How does a small helical protein hold a surface that is greasy in one place and charged in the next? The target, a DUF4822 domain-containing protein from Levilactobacillus, offers a leucine-rich stretch near its N-terminus beside strands and loops where nonpolar side chains mix with acids and bases. A binder has to cover the nonpolar patches while giving partners to the polar groups it takes out of water.

The target sequence is MRHKFIASLLVLGSLGLGTTTLSNTSAQAASWHKGAPKIARGTWGDKDFLKGHMGVDMMISKKLLVLDDNDPHLSHLRYKKVGHRRYKFRGYEFELRKNQSMPTMHFINKHHVTFKLYGHKFSLYK

The starting design, a 65-residue minibinder with three helices, is MSKEFAEQVEEAINELAKTAPPVYVEELRDVLEDFKEGEMSEFTFEYALKKIAERWQKAAEREKQ

Modelled complex:
Amino acid sequence: MRHKFIASLLVLGSLGLGTTTLSNTSAQAASWHKGAPKIARGTWGDKDFLKGHMGVDMMISKKLLVLDDNDPHLSHLRYKKVGHRRYKFRGYEFELRKNQSMPTMHFINKHHVTFKLYGHKFSLYK
Amino acid sequence: MSKEFAEQVEEAINELAKTAPPVYVEELRDVLEDFKEGEMSEFTFEYALKKIAERWQKAAEREKQ
């Protein structure tokens, strides 16, 4: 995985494929904090994903939130606390050229998060 | 931590920054920084790198059409 990833990255870079300019469209209200709360960071998955099977996953870092098949894929991540262990995230979805918000995520505890997106309930663990 | 892997990734990022769209370079540097600071596990780091590369490859394929 590591060697194939590095090689793939270099091939993409060598070809110069893709276009874009960086756009900072995440100029959000002062009440939004840059990054992500520590409780949210890491790789989250459903029970199938955690067993090493095909499943739903989510990665949250200080500046990036990626759900499943990169939909959404939010950069310049910011968050707002909206209740006890309840956070809203907002970031820039480059392919849509717009800022996008996630629904409220409820971190039931350090190992369990739930939220609804596109009419589907997600229940993910780490 | 695997310092050798992080160094290899950093070298690759620096090389591809010469030609790659800045949005991918910025994301790659962001997750590398998190990993080097100890804010991200090695598993999550590799996962994030994979997701960024996959999105880039898919976007590049669309632009060839």

Every structure and binding effect here is computed, and none of these binders has been made or tested. Each mutant is compared with the parent sequence, meaning the best design so far.

Binder A12, in the first helix, grazes target I6 and L10, while E27, in the second, rests on target L64 and hydrogen-bonds to H73. Could A12V with E27Y cost the binder some of its grip? Yes, the predicted grip loosens greatly. No reliable bound structure emerges, so we cannot read new contacts or divide the blame.

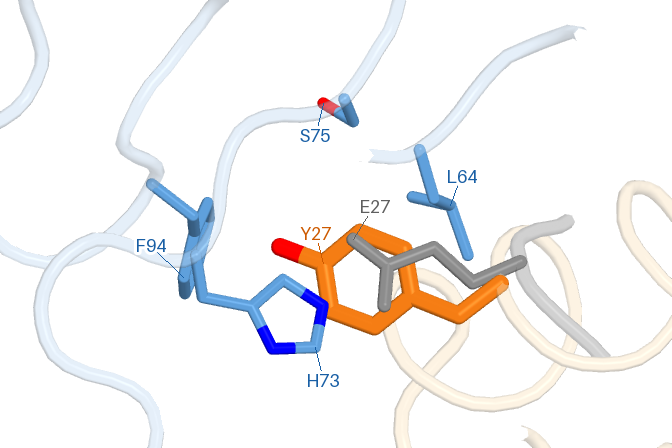
E27Y near target L64, H73, S75 and F94, with the old side chain gray, the new one orange and target residues blue. The close-ups each come from a single predicted structure, whose polar contacts are dashed; the text follows the consensus of the predictions, so the two can differ.

Binder L16 lies against target L9, and V31 only skims target S61 and L64. Is binding lost with L16F and V31S? Yes, predicted binding declines. F16 spreads onto target L12 and G13, but S31 has no lasting contact and binder D34 loses its hydrogen bond. Serine may support the second helix less well than valine, though either substitution could be responsible.

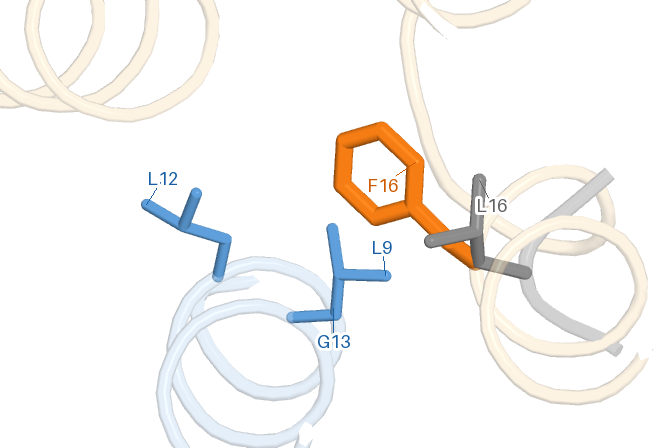
L16F beside target L9, L12 and G13.

Binder S2 makes no steady contact, while D30 forms a salt bridge with target K63. Should we worry about S2V with D30T? Yes, binding is predicted to worsen. V2 stays off the target, and T30 touches K63 without a charge to pair with it. The missing salt bridge is the likeliest cause, though it is not tested alone.

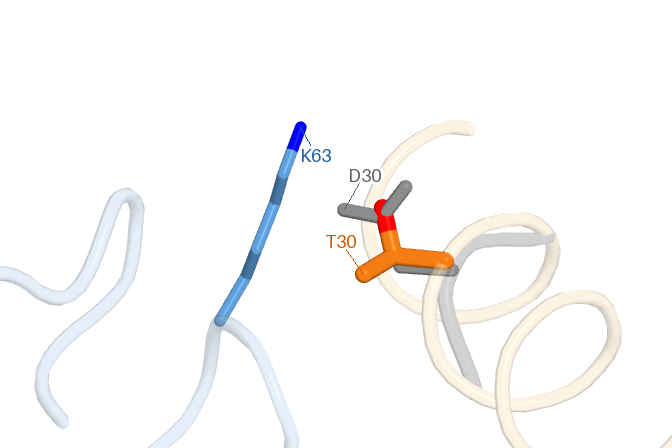
D30T beside target K63.

Return to binder A12, at the fringe of target I6 and L10. Does A12M alone give tighter, looser or the same binding? About the same, by prediction. Methionine settles against target I6, L9 and L10, but binder L49 leaves target F5, so the packing may be redistributed more than improved.

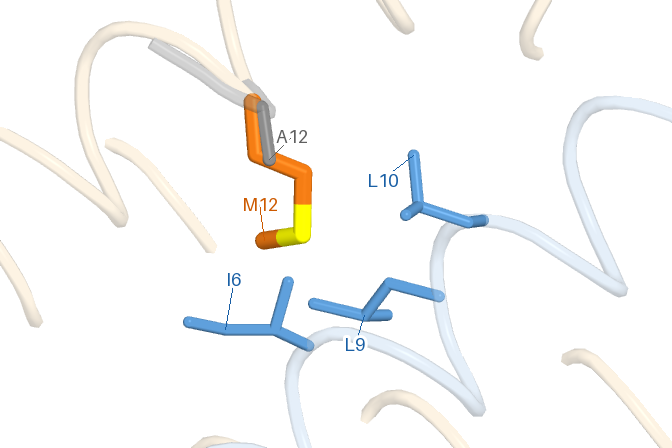
A12M among target I6, L9 and L10.

Binder F5, in the first helix, leans on target R2 and I6. Could F5E weaken the hold? No, the modelled hold stays much as before. Glutamate touches target M1, and new packing elsewhere accompanies the loss of salt bridges to target R2. This end of the target seems able to rearrange at little cost.

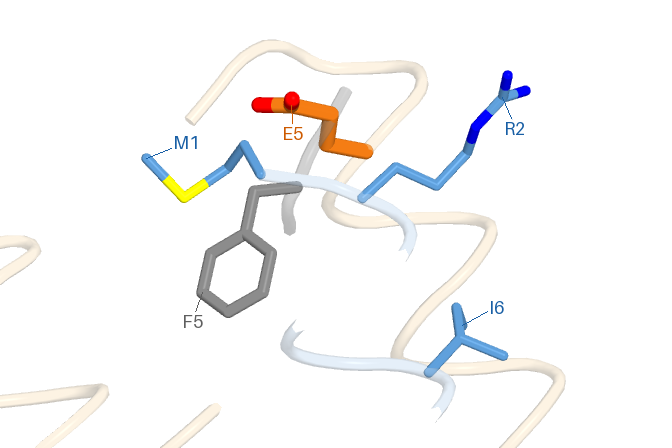
F5E near target M1, R2 and I6.

In the third helix, binder T44 sits on target G42 and M59 and hydrogen-bonds to T43, while E63 lies along target G18 and T19, bonding to the latter's backbone. Is binding lost with T44K and E63R? Yes, predicted binding falls sharply, and the model finds no convincing complex. Lysine may be too long for threonine's close fit, and the charge reversal at 63 may also hurt.

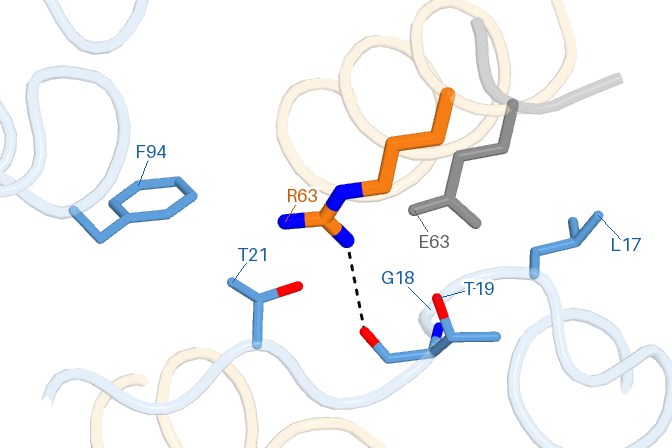
E63R near target L17, G18, T19 and F94.

Binder R55, also in the third helix, touches target H73 and E95 and forms a salt bridge with E93. Should we fear that R55Y wrecks binding? No, it is expected to enhance it. Tyrosine fits against target N70, H73, F94 and E95, and hydrogen-bonds to E93 and the backbone of F94 and E95. A broad ring with a polar tip apparently suits this spot better than a flexible charge. R55Y joins the parent sequence.

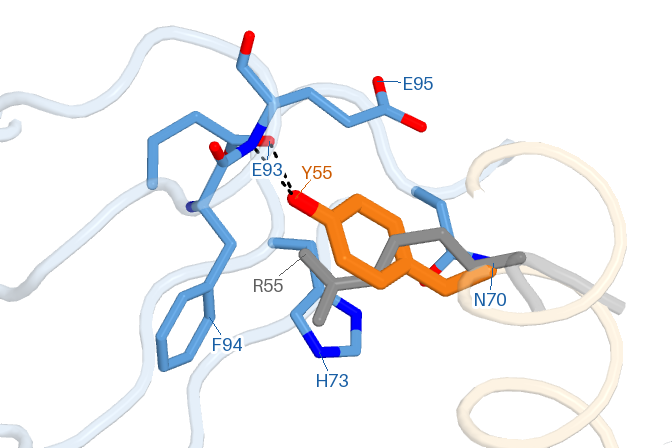
R55Y among target N70, H73, E93, F94 and E95.

Binder E26 only brushes target H76. What is the verdict on E26L: tighter, looser or the same? Predicted binding is about the same. Leucine finds no steady partner, suggesting that this position lies outside the working interface.

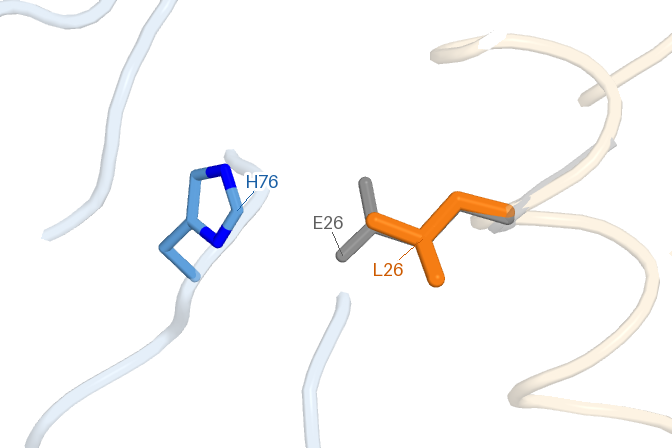
E26L near target H76.

Binder A48 rests on target M59, and A59 just reaches target L17 and E95. Could A48P with A59N cost some grip? Yes, the computed grip is far weaker, with no dependable placement on the target. Proline lacks the backbone NH that a helix needs and probably disturbs the third helix, although asparagine may contribute.

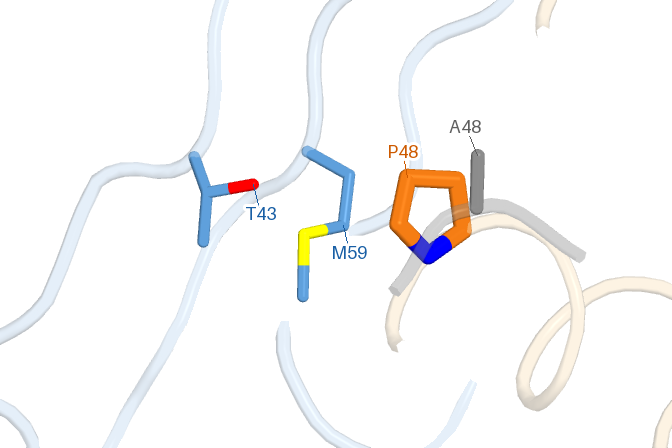
A48P near target T43 and M59.

In the current parent sequence, binder E63 lies against target L17. Is binding lost with E63Y? No, it is predicted to be roughly preserved. Tyrosine keeps L17, adds target F94 and hydrogen-bonds to R97. These extra contacts bring no clear gain, perhaps because the helix end is exposed and mobile.

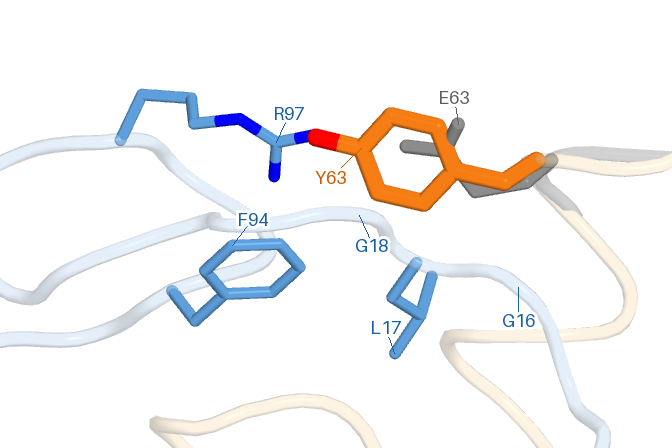
E63Y near target L17, F94 and R97.

In the binder's loops, A20 grazes target G13 and M40 grazes target S61. Is there cause for worry in A20K with M40Y? Yes, binding is predicted to worsen greatly. K20 hardly meets the target, while Y40 lies on target G42 and S61 and bonds to the backbone of I60 and S61. Meanwhile binder T19 loses its hydrogen bond to target G13, and D30 its salt bridge to K63. The bulkier loops may displace their neighbours.

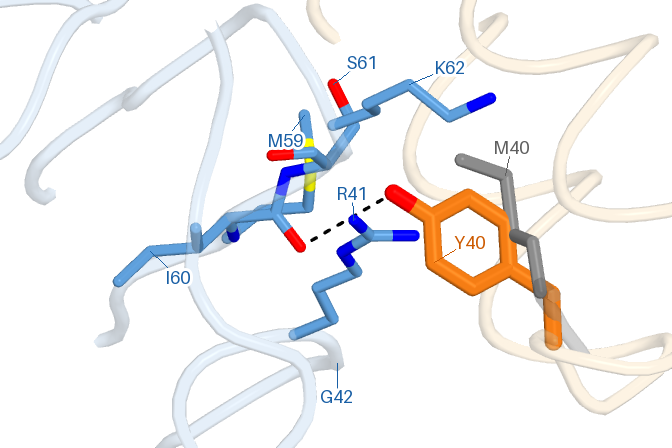
M40Y near target G42, I60, S61 and K62.

Binder D34, in the second helix, touches target K62 and hydrogen-bonds to its backbone. Is D34G tighter, looser or the same? Looser, the model predicts. Glycine makes no lasting contact, and binder D30 and E37 lose their salt bridges to target K63 and K62. Removing an acid beside this basic loop probably hurts, as may glycine's flexibility in a helix.

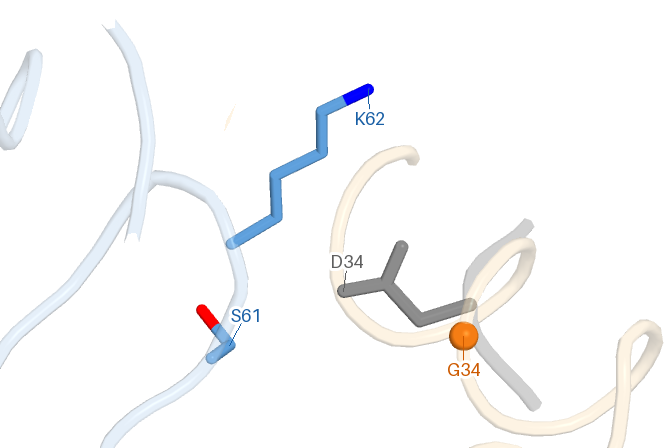
D34G beside target S61 and K62.

Take binder D34 on target K62 again, along with E63 on target L17. Could D34N with E63K loosen the grip? Yes, the predicted grip loosens greatly. N34 keeps the aspartate's contacts and binder K63 drifts to the edge of L17, which hardly explains so large a drop. Charge might, since both substitutions make the binder more positive near basic target residues.

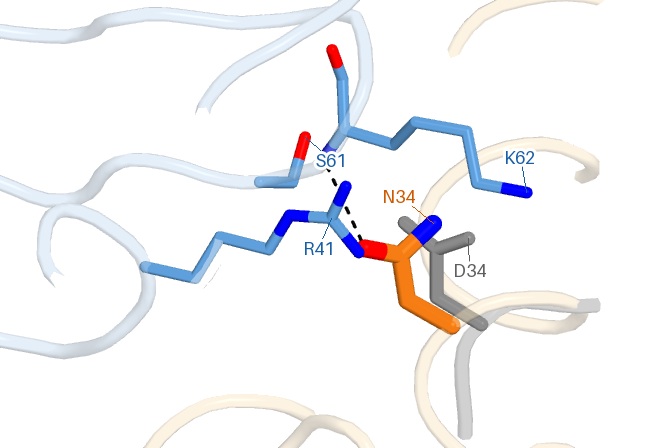
D34N near target R41, S61 and K62.

Binder E27 lies against target H73 and hydrogen-bonds to it. Is binding lost with E27L alone? Yes, predicted binding declines steeply, and no trustworthy complex forms. Leucine has similar bulk but cannot hydrogen-bond, so the carboxylate seems to be what matters.

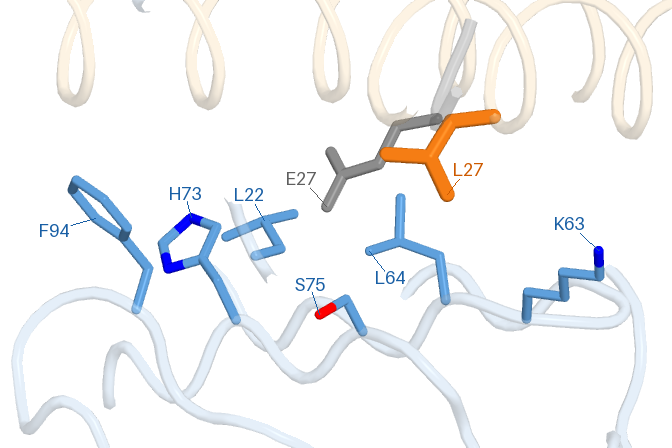
E27L near target L64, H73, S75 and F94.

Binder E15 barely reaches target L10, and E27 has its bond to target H73. Should E15D with E27Y worry us? Yes, binding is expected to be far worse. D15 has no steady contact, and Y27 lies on target H73 and S75 without the hydrogen bond. E15D may play a part, but every mutant lacking E27 fares badly, which points to the glutamate.

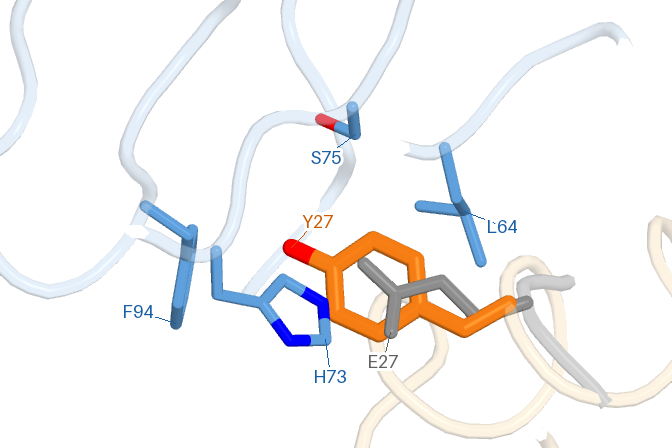
E27Y near target L64, H73 and S75.

Binder K50, in the third helix, leans on target F5. How should we judge K50M: tighter, looser or the same? About the same in the prediction. Methionine only skims F5, so neither that contact nor the lysine's charge seems to matter much.

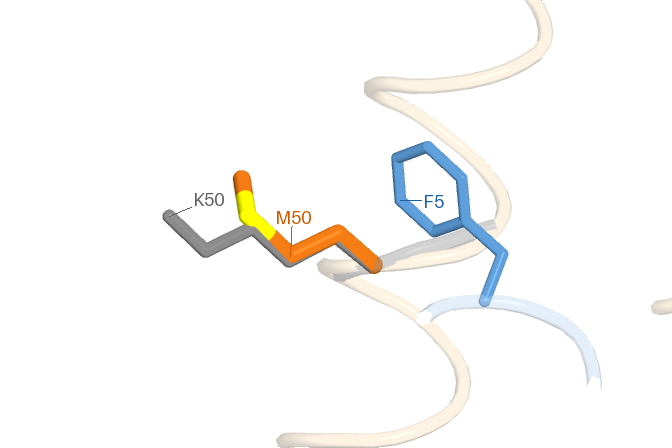
K50M beside target F5.

Its neighbour K51 forms a salt bridge with target D57, touches V66 and N70, and hydrogen-bonds to N70 and the backbone of D68. Could K51R cost any grip? No, the modelled grip stays about as before. Arginine reproduces these contacts, so either long, positive side chain appears to serve.

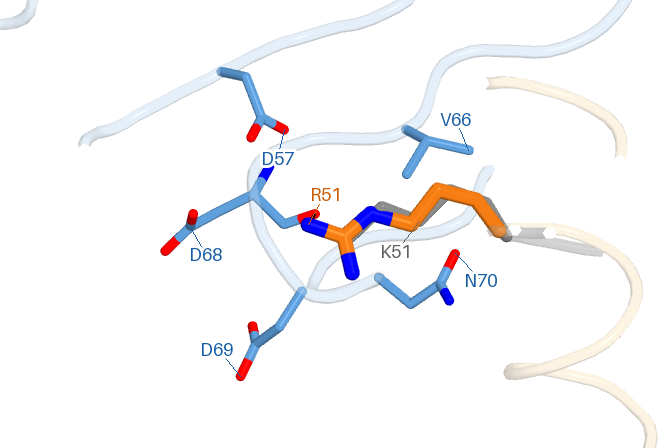
K51R among target D57, V66, D68 and N70.

Binder A48 sits on target M59, and E63 on target L17. Is binding lost with A48M and E63A? No, predicted binding is largely preserved. M48 extends to target I60 and L64, while A63 leaves the surface and binder T44 slips off M59. Gains and losses may cancel, but position 48 appears to have room for more than alanine.

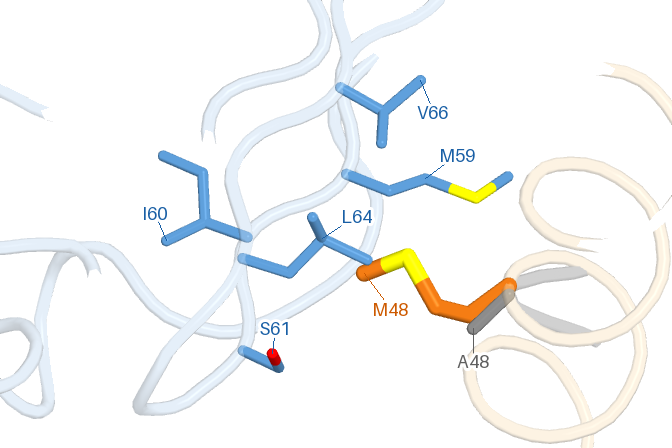
A48M among target M59, I60 and L64.

Binder D34 bonds to the backbone of target K62, and A59 barely meets target L17 and E95. Should we be anxious about D34E with A59V? No, binding is predicted to improve. The longer E34 keeps the backbone bond, touches target S61 and reaches R41 for a salt bridge, although binder E37 and E39 lose theirs. V59 nestles against target L17 and F94. Both longer reach and better nonpolar packing could help, and neither is tested alone. Both substitutions are kept.

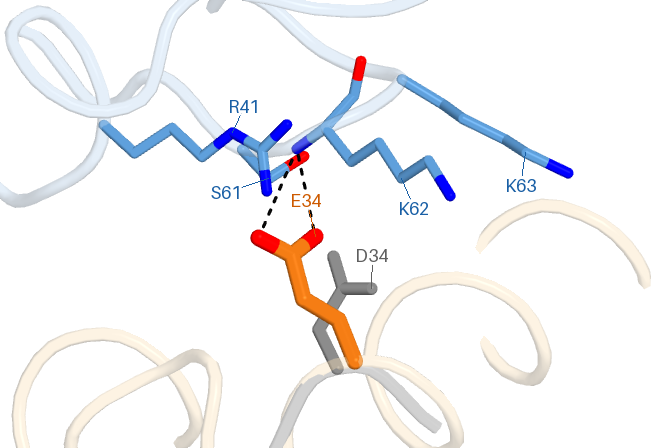
D34E near target R41, S61, K62 and K63.

The best design carries D34E, R55Y and A59V, and is predicted to bind far better than the start. Its sequence is MSKEFAEQVEEAINELAKTAPPVYVEELRDVLEEFKEGEMSEFTFEYALKKIAEYWQKVAEREKQ

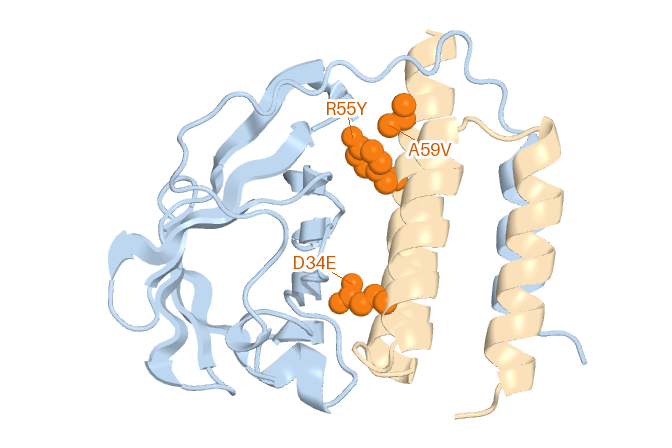
The final complex, with the target pale blue, the binder pale orange and the side chains that differ from the start as orange spheres.

So what does this target want from a binder? On the second helix, the predictions favor acids: glutamate at 27 for target H73, aspartate at 30 for K63, and an acid at 34 for R41 and K62, with glutamate in the best design. On the third helix they favor tyrosine at 55, which both packs and hydrogen-bonds around target H73 and E93 to E95, and they accept lysine or arginine at 51 opposite D57. Valine at 59, against target L17 and F94, belongs to the best design too. Binder T44 and Y47 contact the strands around target T43, D57 and M59 at both start and finish, though Y47 is never varied and T44 never alone.

The predictions are largely indifferent to the single substitutions at binder positions 5, 12, 26, 50 and 63, even those that add contacts. They disfavor losing the second helix's acids and, on the evidence of paired substitutions, proline within the third helix, bulkier loop residues at 20 and 40, and positive charge at 44 or 63.